# Fitting a helical minibinder to a Streptomyces M41 peptidase domain

This site poses a problem of mixed chemistry. Aromatic and aliphatic groups lie among charged and polar ones, so a binder has to cover greasy patches without stranding a charge or burying an unpaired polar group. The target is a peptidase M41 domain-containing protein from Streptomyces, and the binder is a helical minibinder of 78 residues. The structures and every reported effect on binding come from computation, not experiment.

Target sequence: MTEPTEPFDLDSLPDTRVMQRSLLTVAQKREGLAFHEAAHALVGMTYGMSLARVRLIETEADGPAPGLIQTGATTWNPTWVAEFAFAVQCAAGPIAERRHLAEAGLLTADVAAQVAGDNDRDVAVATLARSGYELALSGPVPQGGATWDQVTERAREDVSALWPEVAALAEALLTADDLTITPADVLRLTGRPNPAPGTPPASPASE

Starting binder: MSELSKMAVRLVNRADLFHTAVSRIGFLIDKEDIRKKIELLEEKKEILEELKEEEDEEFDKAISFFNTIVKIIEKEFL

Mutations always refer to the binder, and each trial is made on the best design so far. The starting design has no reliably predicted position on the target.

## Side chains along helices 1 and 3

Trial 1, with L11V and L17I in helix 1 and K71R in helix 3, is predicted to preserve affinity. These conservative swaps leave the binder without a trustworthy placement, and the starting design stays.

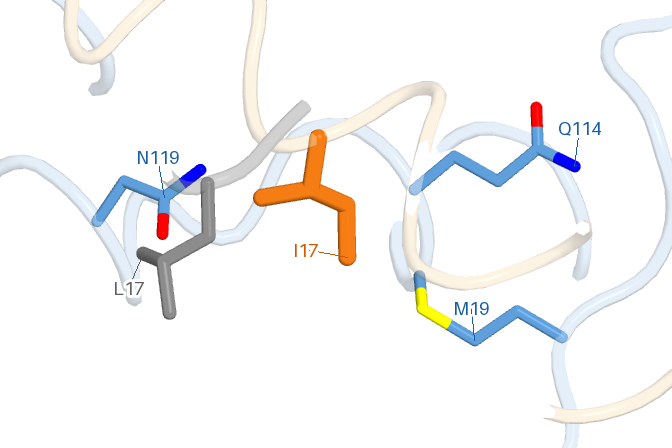
L17I near target M19, Q114 and N119, with the old binder laid onto the new pose, the old side chain gray, the new one orange and target residues blue. The close-ups each come from a single predicted structure, whose polar contacts are dashed; only those that persist from model to model count as bonds in the text.

In trial 2, T20S and F27W in helix 1 and K61I in helix 3 leave the modelled association unchanged. Even with a larger aromatic ring and one less charge, the docking remains uncertain.

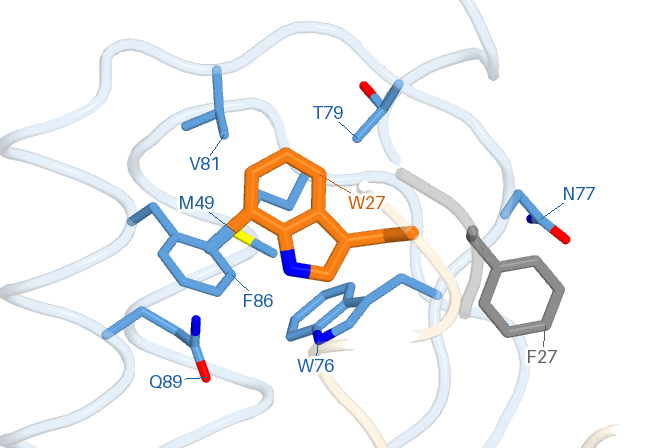
F27W with target W76, N77, T79, F86 and Q89.

Trial 3, K61M, gives a comparable predicted binder. Methionine keeps lysine's reach without its charge, but no dependable interface emerges.

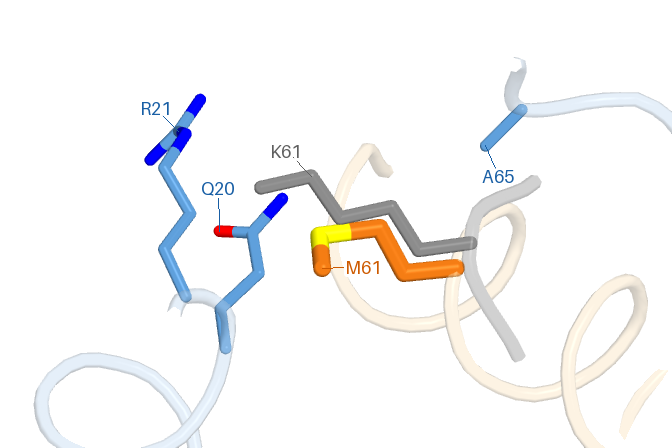
K61M with target Q20, R21 and A65.

Trial 4, R10L in helix 1, is computed to be neutral for affinity. This second exchange of a positive charge for a hydrophobic group also leaves the placement unresolved.

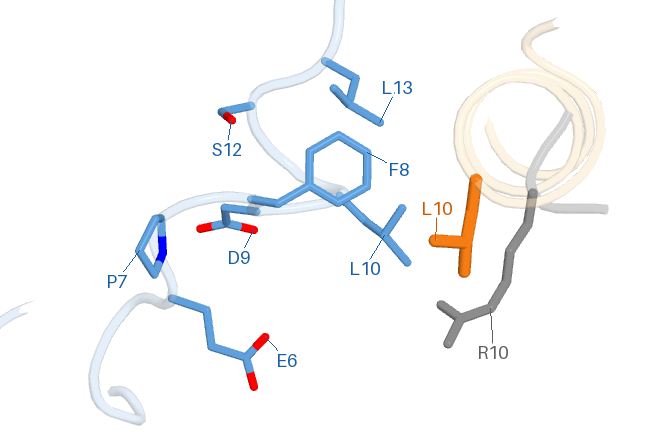
R10L with target F8, D9, L10 and L13.

In trial 5, E3Y does not alter the predicted association. The ring at the start of helix 1 yields no contacts we can trust, and the starting design still stands.

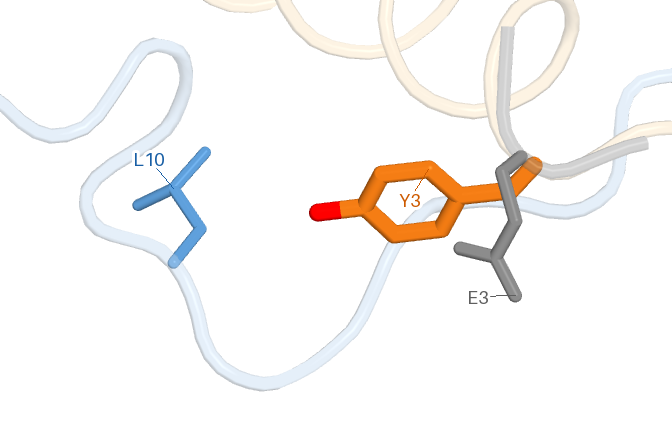
E3Y with target L10.

## The far end of helix 1

Trial 6, I25Y, gives a much stronger predicted binder, and the complex now has a credible arrangement. The tyrosine lies against target F8, T127 and R130 and hydrogen-bonds to R130. Its longer reach plausibly lets helix 1 settle onto this partly nonpolar patch. I25Y is carried forward.

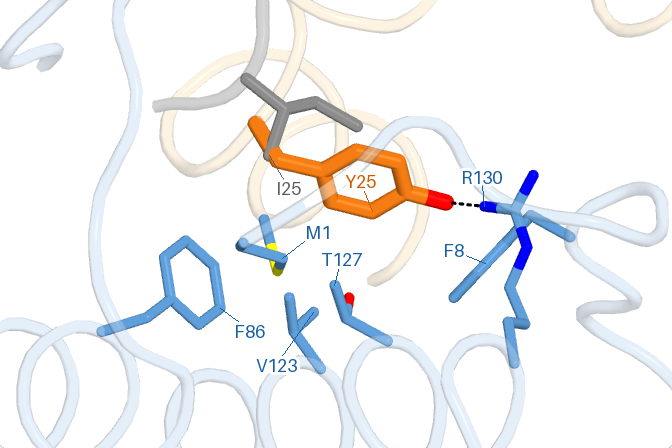
I25Y with target F8, F86, V123, T127 and R130.

Trial 7 combines A21L, R24Q and D60N and is predicted to enhance affinity. Leucine 21 meets target F8 and V123 as alanine did, with more hydrocarbon to bury. Arginine 24 had hydrogen-bonded to target H36 and H40, paired with D120 and rested on H40, F86, C90 and V123. Glutamine instead hydrogen-bonds to target W76 and Q89, so a neutral amide may suit this partly greasy hollow.

In helix 3, N60 keeps the aspartate's contact with target P64. Elsewhere, binder F27 gains target N77, and binder T20 leaves D120. No mutation is isolated, and all three are kept.

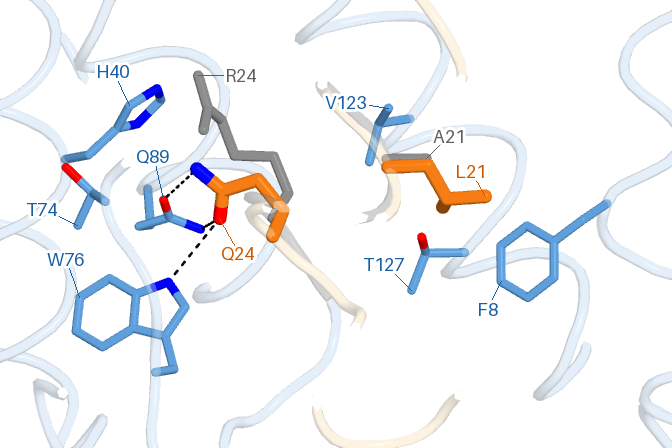
R24Q and A21L with target F8, H40, W76, Q89 and V123.

In trial 8, Y25M, F27Y and F66V strengthen the modelled association. Position 25 trades target F8 for F86 while keeping T127, so an aromatic ring is evidently not essential there. Tyrosine 27 covers the same target stretch as phenylalanine, W76 through T79. Helix 3 position 66 has no steady contact either way, and binder N13 gains packing on target R17. The flexible methionine may fit more easily, but the credit cannot be divided. This becomes the best design so far.

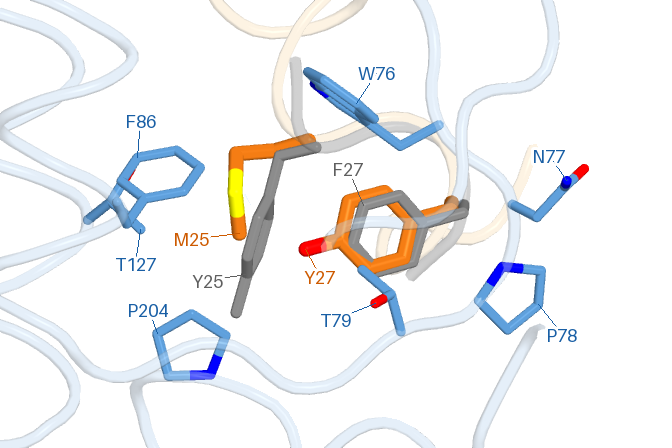
F27Y and Y25M with target W76, N77, P78, T79, F86 and T127.

## Helix 3 and the connecting loops

Trial 9, with I29F, T68H and I72Q, gives a much weaker predicted binder. F29, in the loop after helix 1, makes a new contact with target F8. In helix 3, T68 had nestled among target T59, A61 and I69 and hydrogen-bonded to the D62 backbone. Histidine loses A61 and D62 and bonds to T59 and T71 instead. Glutamine 72 keeps target I57 but loses T71, putting a polar group against hydrocarbon.

Binder R10 gains target D15, but D16, H19 and S23 lose their contacts with target N119, T71 and A73, respectively. That suggests helix 1 is unseated, although no single mutation can be blamed. The set is dropped.

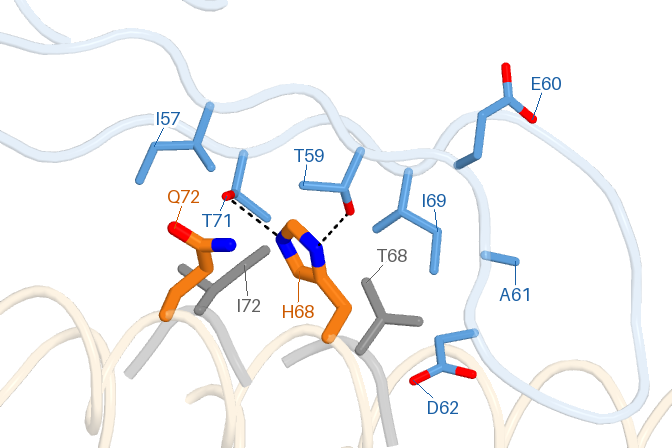
T68H and I72Q with target I57, T59, A61, D62, I69 and T71.

Trial 10, D56E, is predicted to lower affinity and is dropped. Neither acid has a steady target contact from this loop before helix 3. Binder H19 and L28 gain hydrogen bonds to target T71 and R130, while binder N13 and I72 lose packing on target R17 and T71. These distant shifts do not clearly explain the result.

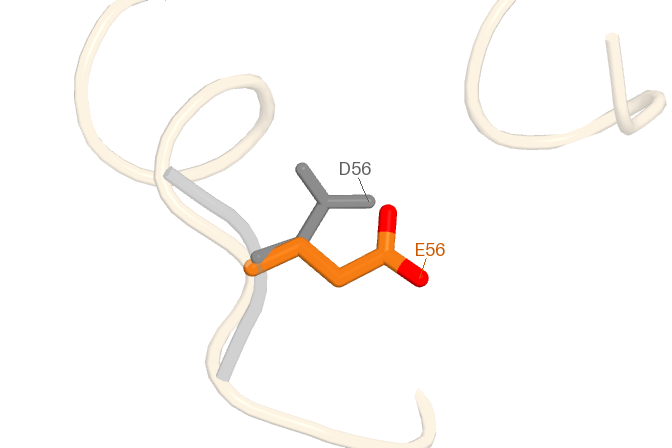
D56E, with no target residue close enough to be drawn.

In trial 11, F65Y leaves the computed association about the same. Either ring rests on target I69, and the hydroxyl finds no target partner. Binder I72 again slips off target T71, here without evident cost. F65 stays.

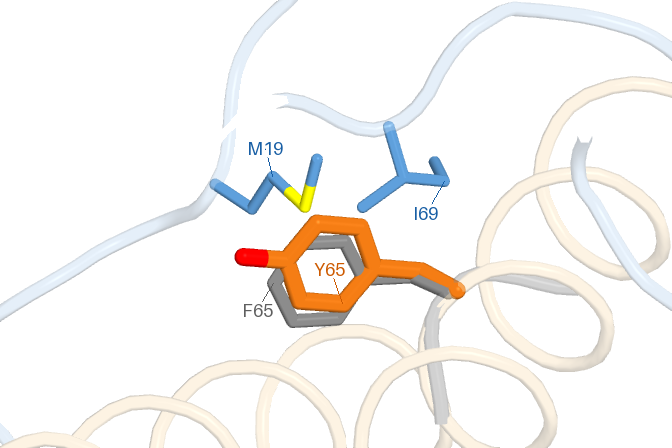
F65Y with target M19 and I69.

Trial 12, K71N, gives a comparable predicted binder. A hydrogen bond to target D62 replaces the lysine's packing and salt bridge, so a positive charge seems optional here. Binder I72 takes over target T59 from T68 and leaves T71, while binder R14 gains target D11. K71 stays.

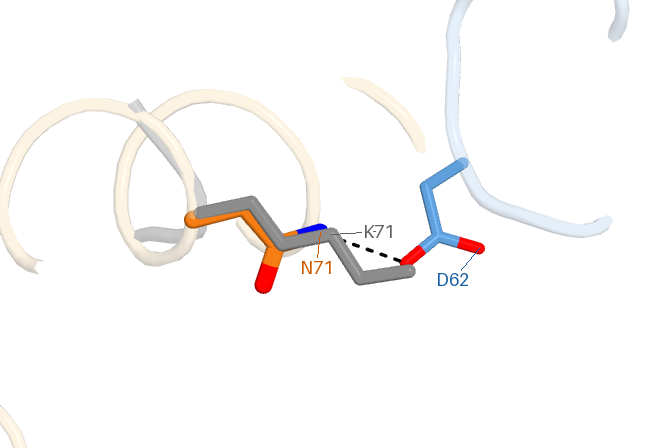
K71N with target D62.

## Helix 1 and the target's N-terminal segment

Trial 13, R14A, is expected to preserve affinity. The arginine only grazes target L10, D11 and L13, so there is probably little to lose, and alanine touches F8. Binder K6 and R10 gain target D15, and K44 gains L10, while binder V9 loses target M19. The mutation is not kept.

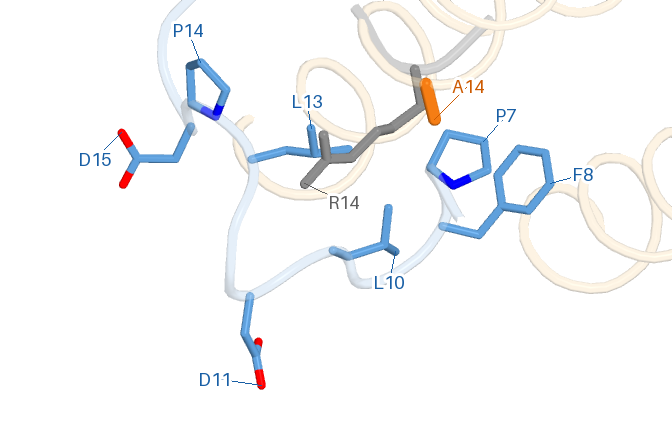
R14A with target F8, L10, D11 and L13.

In trial 14, L17E, F65L and K71A greatly weaken the predicted association. Leucine 17 had sat against target F8, L13 and N119. Glutamate keeps only N119 and brings its charge close to target D122. Leucine 65 retains target I69 and adds M19, while alanine 71 gives up D62 altogether. Binder N13 also loses its hydrogen bond to the target R17 backbone.

Lost hydrophobic contact and repulsion make L17E the likeliest cause, though it is not isolated, and alanine 71 lacks the hydrogen bond asparagine offered. All three are dropped.

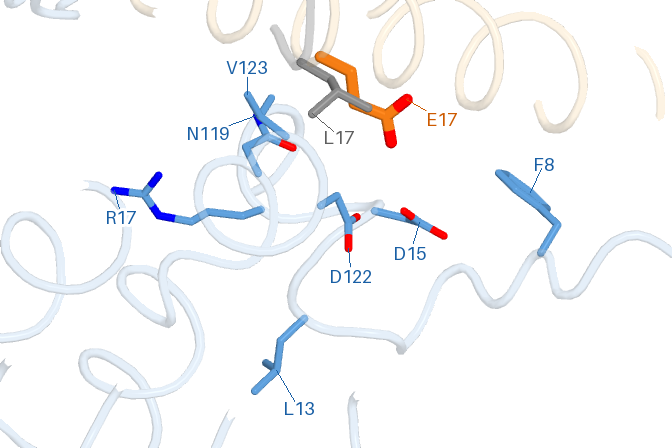
L17E with target F8, L13, N119 and D122.

Trial 15, with N13Q, D30E and L41F, gives a comparable predicted binder. N13 had hydrogen-bonded to target D15 and the R17 backbone, whereas the longer glutamine simply leans on L13. Loop position 30 and helix 2 position 41 have no steady target contacts before or after. The asparagine's bonds appear replaceable in this combination, but nothing is carried forward.

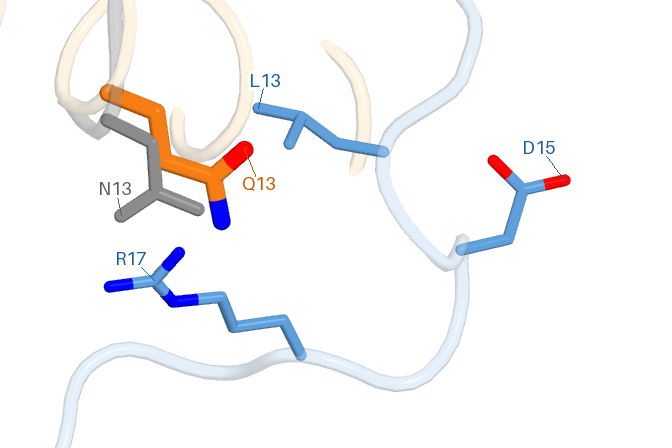
N13Q with target L13, D15 and R17.

Trial 16, with V9M, L17Y and I29V, is computed to leave affinity about the same. Methionine 9 keeps target M19 but loses V18, and valine 29 picks up F8. Tyrosine 17 loses target F8, retains L13 and N119, and adds L10, D122 and V123. Binder T20 gives up its hydrogen bond to target N119 and touches D120. Position 17 thus seems to accept a large uncharged side chain, though the broader contact brings no net gain. These mutations are not kept.

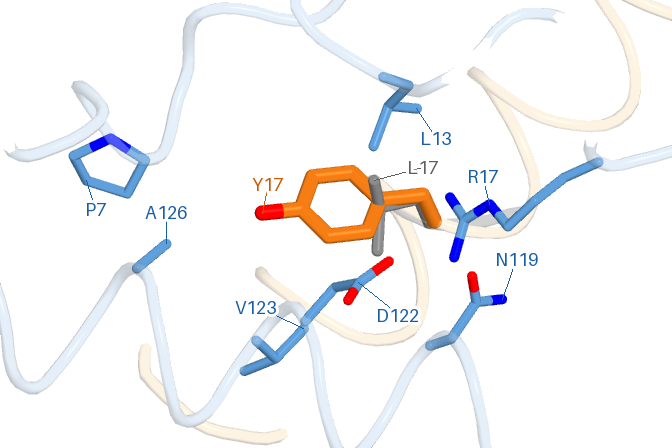
L17Y with target L13, N119, D122 and V123.

## The assembled interface

The overall best is the design from trial 8, which differs from the start by A21L, R24Q, I25M, F27Y, D60N and F66V. It has a confidently modelled interface and is predicted to bind far better than the starting design.

Final binder: MSELSKMAVRLVNRADLFHTLVSQMGYLIDKEDIRKKIELLEEKKEILEELKEEEDEEFNKAISFVNTIVKIIEKEFL

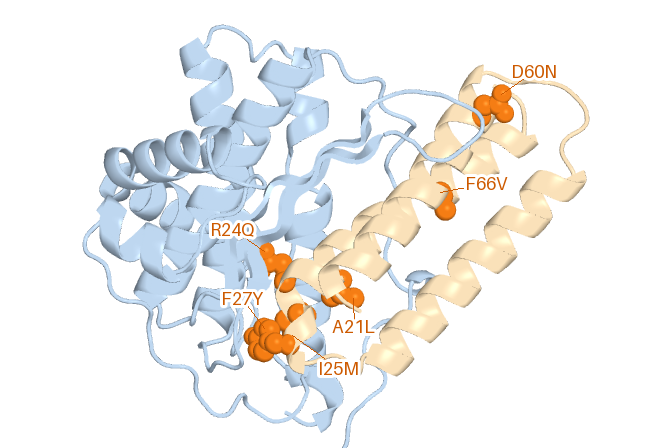
The whole final complex, with the target pale blue, the binder pale orange and side chains that differ from the start as orange spheres.

The predictions favor a helix 1 that lays uncharged side chains on the target's nonpolar patches. Leucines at binder positions 17 and 21 cover target F8, and an aromatic ring at 27 lies along target W76 through T79. Position 25 has the clearest individual effect and appears to need a long, largely nonpolar side chain, tyrosine or methionine, reaching target T127. Polar binder residues complete this face, with Q24 bonding to target Q89, and D16 and T20 to N119.

On helix 3, the models favor keeping a compact T68 by the target D62 backbone and a hydrophobic I72 on target I57. Binder E76 pairs with target R53 and R55, though it is never varied. Position 65 accepts phenylalanine or tyrosine, and 71 accepts lysine or asparagine.

The predictions argue against lengthening D56 to glutamate. Less certainly, because these mutations come in groups, they also argue against an acid at 17 beside target D122, and against combining bulkier residues at 29 and 68 with a polar one at 72.